Q: What is the target, and where does the binder sit on it?

A: It is BbKI, a Kunitz-type serine protease inhibitor from Bauhinia bauhinioides. The site combines strands bearing hydrophobic side chains with loops rich in polar and charged ones.

Q: Here is the target sequence: SVVVDTNGQPVSNGADAYYLVPVSHGHAGLALAKIGNEAEPRAVVLDPHHRPGLPVRFESPLRINIIKESYFLNIKFGPSSSDSGVWDVIQQDPIGLAVKVTDTKSLLGPFKVEKEGEGYKIVYYPERGQTGLDIGLVHRNDKYYLAVKDGEPCVFKIRKATDE

And here is the starting nanobody: QVQLVESGGGLVQPGGSLRLSCVASGFTYSSSTFSIMGWFRQAPGKEREGLSRILLSGGSSTSYSDSVKGRFTISRDNAKNTVYLQMNSLKPEDTAVYYCARFDYPRGSSGGELYWGQGTQVTVSS

Co-folded model of the target and the binder:
Amino acid sequence: SVVVDTNGQPVSNGADAYYLVPVSHGHAGLALAKIGNEAEPRAVVLDPHHRPGLPVRFESPLRINIIKESYFLNIKFGPSSSDSGVWDVIQQDPIGLAVKVTDTKSLLGPFKVEKEGEGYKIVYYPERGQTGLDIGLVHRNDKYYLAVKDGEPCVFKIRKATDE
Amino acid sequence: QVQLVESGGGLVQPGGSLRLSCVASGFTYSSSTFSIMGWFRQAPGKEREGLSRILLSGGSSTSYSDSVKGRFTISRDNAKNTVYLQMNSLKPEDTAVYYCARFDYPRGSSGGELYWGQGTQVTVSS
């Protein structure tokens, strides 16, 4: 099925940026946080003080202008011209399999966006052909980290970021 | 040396059952490593398809592809370092080489390490 934004319009393949607005967590927005003594904030979190948060782009190598639930995707922060801010899944104590940004993009990407309730969940695929693992929230040290939390997905509405 | 060894394959009639086992050896146990094991199959001329997986860390969550849901059951016995696939109501289209796979995420890895077994043949035929 075609992935749609909050206006019912197809989500674009790479062209537009989108806020992921959680259906529960008070409209908290995506942000980056440090874990431990990291030099830079690389862990993806939901932060209730950072609204509407950092917008993302969804990218597929298919030569189609829209995103479908069946597509493997890279998800990234930052402009379409940048290969920094690309999401990956990294084992990170004490969180577990945490979503963190990297500077490396794979051709297909390890994520899909799948309909869940009144919104969408993000699903991580450790191997193409394997059944996926839901991305949910791990609460540690007063932060909500995006991480594999299978069976307990975080559900987002996808809102087109206005302009520019 | 790390190794996954499948067993329990063979010839079976339609409607029958088989239980596959996958014994893992040589893997270093670490509380910092997040591990997933799963079963795949590959029939001649087709791509390898994922059937089921089980988390070895956390709450033992399981998942199944639509092609096997309700007929196959994955389980584990951590004391024996073994994962099982119970296959019921077998059909001719289940004929394939069945592979065990293990995906380990050591601390700080930007990607997991994937290990495959050698495979075991399952043939469903009259």

How do they meet?

A: All the structures here are computed models, and every binding outcome is a prediction drawn from them rather than a measurement. Numbering runs sequentially along each chain, without an antibody scheme.

The binder's CDR1 and CDR3 meet target Gln91 and Leu97, while its framework lies against the target loop from Glu127 to Gln130. In CDR2, Arg53 forms a salt bridge with target Asp150.

Q: The first round mutates the binder with Ser61Gly/Tyr105Phe/Arg107Ser. What happens?

A: It ranks better and becomes the current lead. In CDR2, Gly61 gives up serine's hydrogen bond to target Asp150. In CDR3, Phe105 still rests against target Leu97 and Tyr124, but loses the hydrogen bond to Tyr124 and the packing with Gln91. Ser107, like the arginine before it, only grazes the target. These losses don't explain the gain, and no single mutation can take the credit.

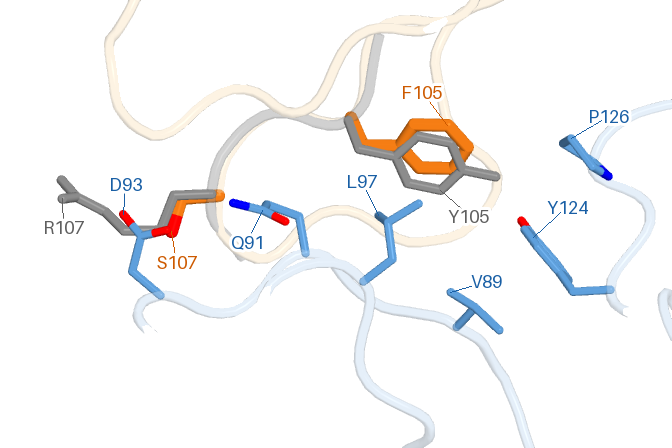
Tyr105Phe and Arg107Ser, with old side chains in gray, new ones in orange and target residues, including Gln91, Leu97 and Tyr124, in blue. These views use one predicted model apiece and draw its polar contacts as dashes; the discussion ignores those that don't recur across predictions.

Q: Building on that, what about Phe103Tyr/Ser110Tyr in CDR3?

A: The pair is predicted to be harmful and is dropped. In the current lead, Phe103 lies against target Pro126, Glu127 and Gln130, while Ser110 hydrogen-bonds to target Asp88 and touches Ile90. The mutant cannot be placed reliably, so its contacts are unknown. Tyrosine may be too bulky for the serine's place, but either mutation could be responsible.

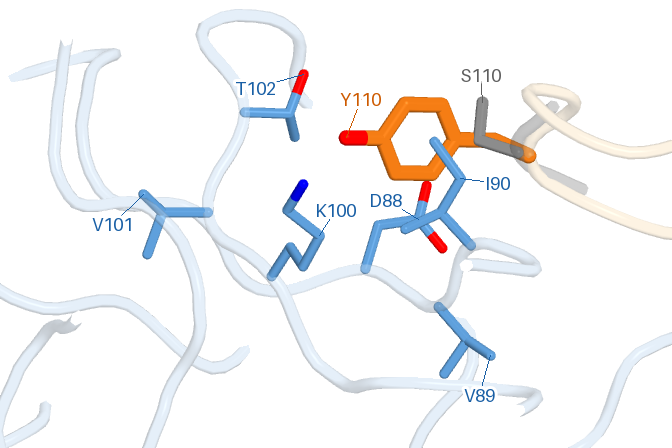
Ser110Tyr with target residues including Asp88, Val89 and Ile90.

Q: How does Ser30Asp/Phe34Tyr in CDR1 fare?

A: It ranks worse, so the current lead stands. Binder position 30 has no lasting contact as either residue. Tyr34 keeps phenylalanine's contact with target Leu97 but loses Gln91. Elsewhere, the binder gains packing with target Thr131 and Leu133, while its framework loses contact with target Gln130 and a backbone hydrogen bond to Gly129.

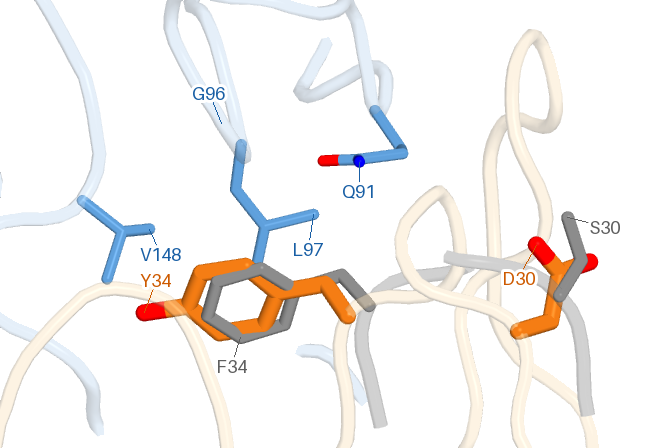
Phe34Tyr and Ser30Asp with target Gln91, Gly96, Leu97 and Val148.

Q: And Phe34Tyr/Ser107Asp?

A: The modelled interface improves, and both mutations are carried forward. The binder shifts, with Tyr34 now touching target Gly96 as well as Gln91 and Leu97. Asp107 only brushes target Gln91, Gln92 and Asp93. The same framework contacts disappear as in the previous round, so their loss alone seems not to decide the outcome. Tyr34 has now appeared in both a gain and a setback, which suggests that its partner mutation matters.

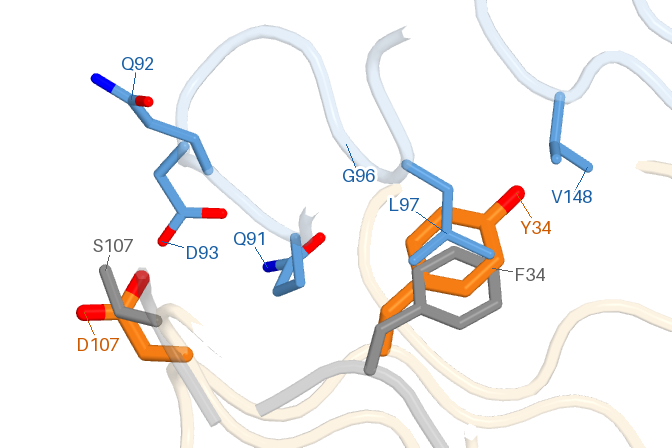
Phe34Tyr and Ser107Asp with target residues including Gln91, Asp93, Gly96 and Leu97.

Q: What does Phe105Leu/Ser109Ile/Ser110Asp do in CDR3?

A: This is expected to be a far weaker binder, with no dependable pose, and it is set aside. In the current lead, Phe105 nestles against target Leu97, Tyr124 and Pro126, Ser109 pairs its backbone with that of target Gln91, and Ser110 hydrogen-bonds to target Asp88. Leucine lacks the flat ring, isoleucine may crowd the backbone pairing, and aspartate could repel Asp88, though these effects cannot be separated.

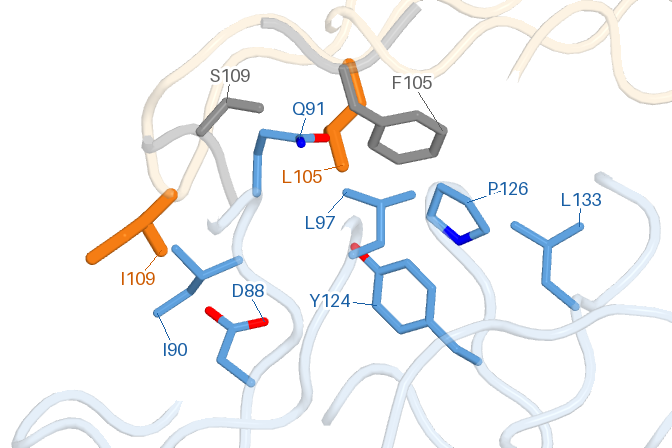
Phe105Leu and Ser109Ile with target residues including Gln91, Leu97 and Tyr124.

Q: What comes of Tyr34Val/Asp107Tyr/Gly111Val?

A: It ranks far worse and is not kept. Without a trustworthy pose, only the old contacts offer clues. Valine may be too short to cover target Gln91, Gly96 and Leu97 as Tyr34 does. Binder Gly111 hydrogen-bonds through its backbone to target Tyr124, a geometry that a branched residue might disturb. Tyr107 also adds bulk where the binder made only light contact.

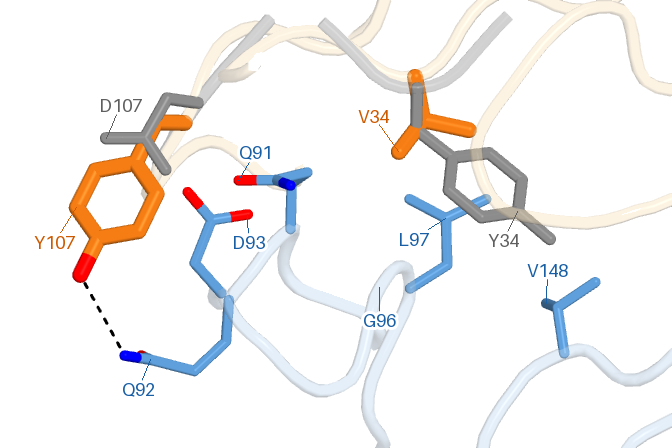
Tyr34Val and Asp107Tyr with target residues including Gln91, Asp93 and Leu97.

Q: What about Tyr34Met alone?

A: It is predicted to be very harmful, so Tyr34 stays. The ring lay against target Gln91, Gly96 and Leu97, and with methionine no convincing arrangement emerges. Hydrophobicity alone appears insufficient: this patch probably suits a rigid aromatic face, which both phenylalanine and tyrosine supply.

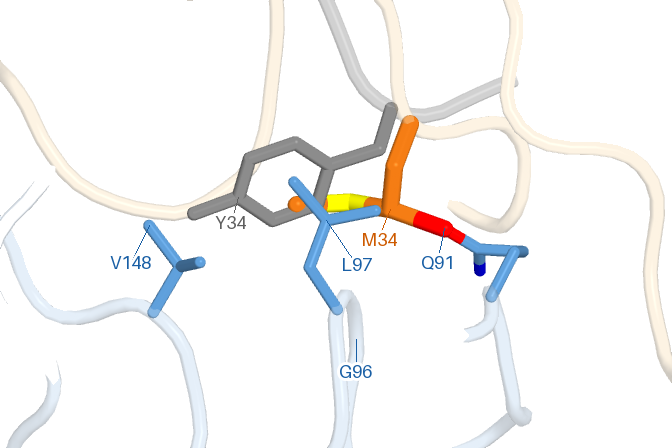
Tyr34Met with target Gln91, Gly96, Leu97 and Val148.

Q: And Pro106Thr in CDR3?

A: The modelled interface deteriorates sharply, and proline is retained. Pro106 scarcely reaches target Gln91, and the mutant's placement is uncertain, so contacts don't explain the drop. Proline restricts the backbone, and it may hold CDR3 in the shape its neighbours need.

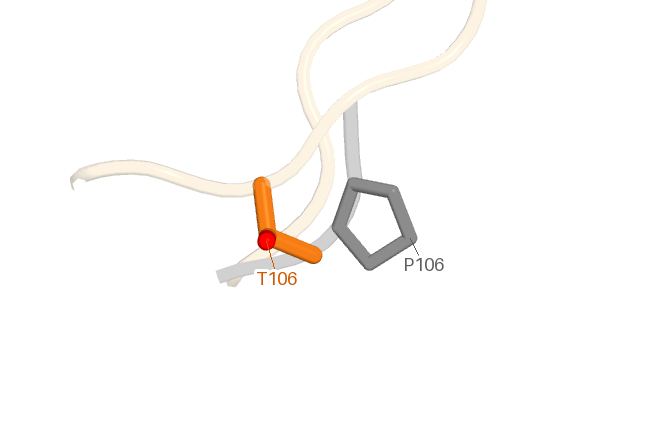
Pro106Thr, with the old binder overlaid on the new pose and no target residue near enough to draw.

Q: How does Gly112Met, further along CDR3, turn out?

A: It ranks worse and is discarded. Glycine only skims target Tyr124, Pro126 and Glu127, whereas methionine presses against the latter two. However, binder Arg53 exchanges its hydrogen bond to target Thr131 for simple packing, and the framework loses packing with target Thr131 and Asp150. The added bulk may gain local contact at the expense of the fit elsewhere.

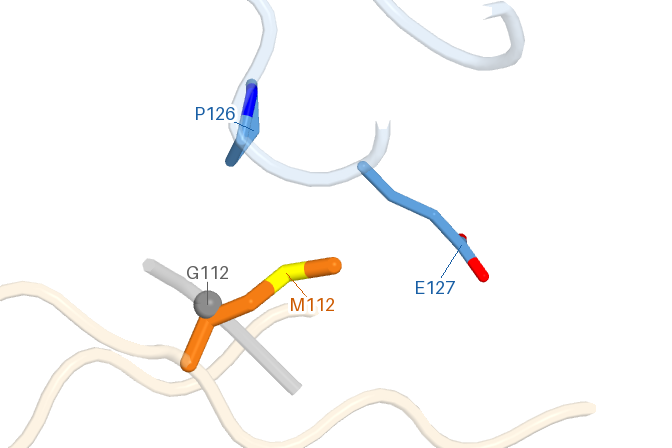
Gly112Met with target Pro126 and Glu127.

Q: What is the effect of Leu114Lys, also in CDR3?

A: This is expected to be a stronger binder, and it becomes the current lead. Leucine merely rested against target Glu127. Lysine forms a salt bridge with it and hydrogen-bonds to the backbone of target Pro126, so a polar partner seems to suit this acidic spot. The framework also regains its contacts with target Glu127, Gly129 and Gln130, although the binder loses hydrogen bonds to target Thr131 and Asp150.

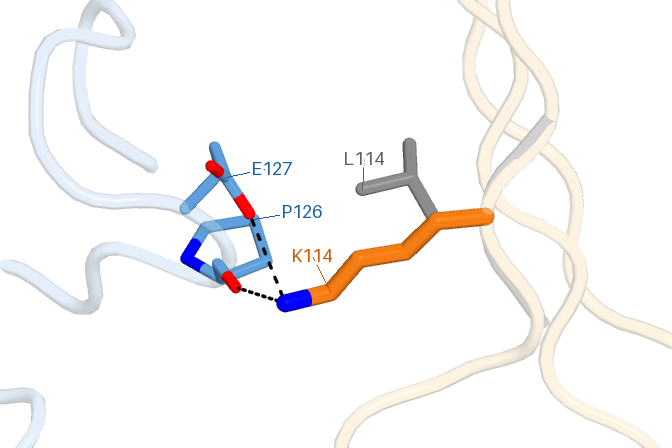
Leu114Lys with target Pro126 and Glu127, the old binder overlaid on the new pose.

Q: What if that position then changes by Lys114Thr?

A: The modelled interface deteriorates, so lysine stays. Threonine touches and hydrogen-bonds to target Gln130, giving up lysine's bonds to Pro126 and Glu127. The framework contacts just regained are lost, while others form with target Gly129 and Thr131. In this setting, the new bonds apparently don't make up for leaving Glu127.

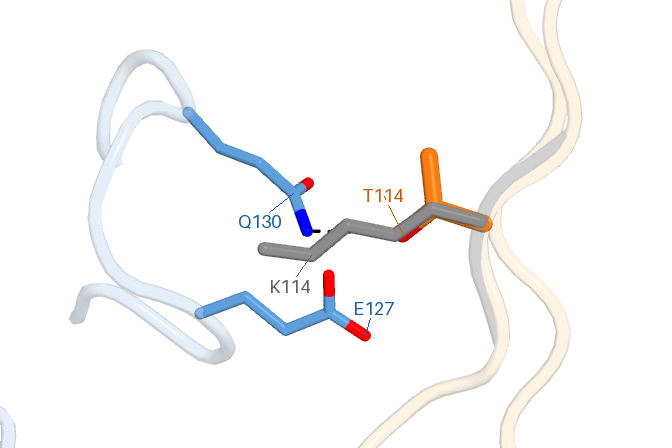
Lys114Thr with target Glu127 and Gln130, the old binder overlaid on the new pose.

Q: How about Asp107Ser?

A: It is predicted to be harmless, ranking about the same, and the current lead is unchanged. By now Asp107 hydrogen-bonds to the backbone of target Asp93, whereas serine only grazes target Gln91. A few other contacts rearrange, and the aspartate's bond appears dispensable.

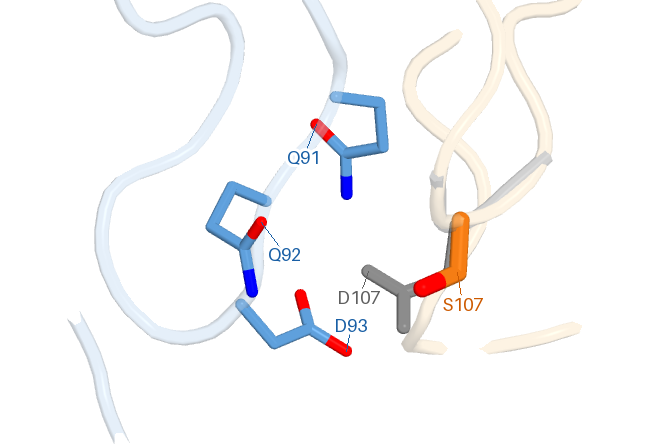
Asp107Ser with target Gln91, Gln92 and Asp93.

Q: And Phe103Arg/Asp107Ser?

A: It ranks slightly better, and both mutations are kept. Phe103 lay against target Glu127 and Gln130, while arginine forms a salt bridge with Glu127 and leans on target Pro126. Ser107 again gives up the bond to target Asp93. Since that mutation alone was neutral, the small gain probably comes from arginine, whose charge complements the glutamate.

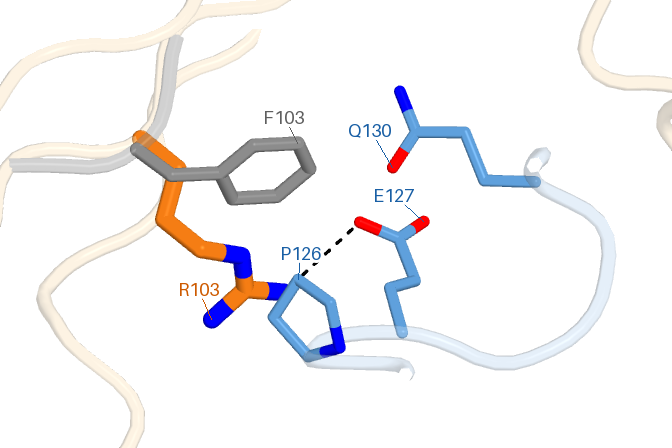
Phe103Arg with target Pro126, Glu127 and Gln130.

Q: What does Lys114Thr do on this background?

A: Here it is predicted to be helpful and is carried forward. Threonine now stays with target Glu127, replacing lysine's salt bridge with a hydrogen bond and packing. Binder Arg103 loses its own salt bridge and its packing with target Pro126, while binder Leu55 gains contact with target Leu133.

The earlier attempt had Phe103 and Asp107 in the binder. Perhaps Arg103 makes a second positive charge near target Glu127 unnecessary, though the role of binder position 107 is not separated out.

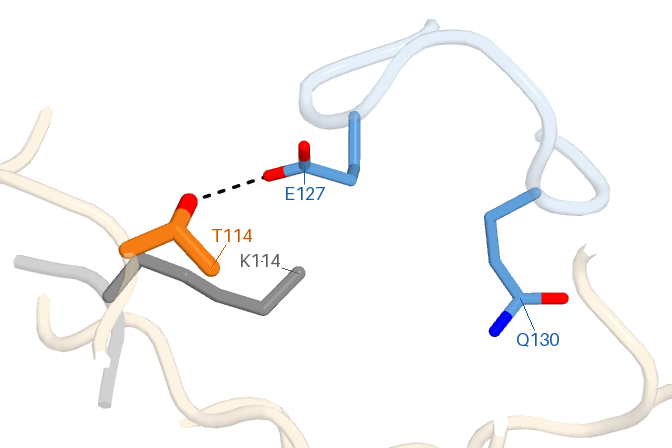
Lys114Thr with target Glu127 and Gln130.

Q: Which design is best overall?

A: That last one, which carries Phe34Tyr/Ser61Gly/Phe103Arg/Tyr105Phe/Arg107Ser/Leu114Thr. It ranks far better than the start, and its interface is predicted with confidence.

Its sequence is: QVQLVESGGGLVQPGGSLRLSCVASGFTYSSSTYSIMGWFRQAPGKEREGLSRILLSGGSGTSYSDSVKGRFTISRDNAKNTVYLQMNSLKPEDTAVYYCARRDFPSGSSGGETYWGQGTQVTVSS

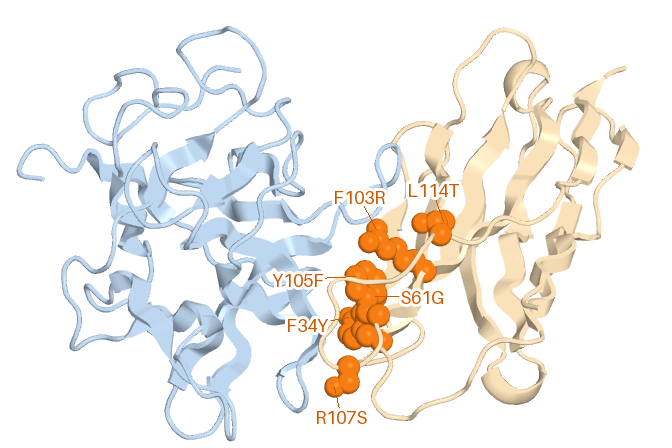
The whole final complex, with the target in pale blue, the binder in pale orange and side chains that differ from the start as orange spheres.

Q: So what does this target want from a binder?

A: The predictions favor aromatic rings at binder positions 34 and 105, covering the target patch around Leu97, with the backbones of binder Ser32, Gly108 and Ser109 hydrogen-bonding to target Gln91. At target Pro126 and Glu127, they favor polar partners chosen together, the best pair tried being Arg103 and Thr114. Binder Phe40 and Gly50 hold the same loop, while Arg53 reaches target Asp150 and joins binder Leu55 against target Leu133, although none of those binder positions was varied.

They argue against losing the ring at binder position 34, replacing Pro106 or enlarging Gly112. Bulkier or acidic replacements at binder positions 109 to 111 also look risky, though they were tried only alongside other mutations. Position 107 accepts either serine or aspartate, and the choice between lysine and threonine at 114 depends on the rest of CDR3.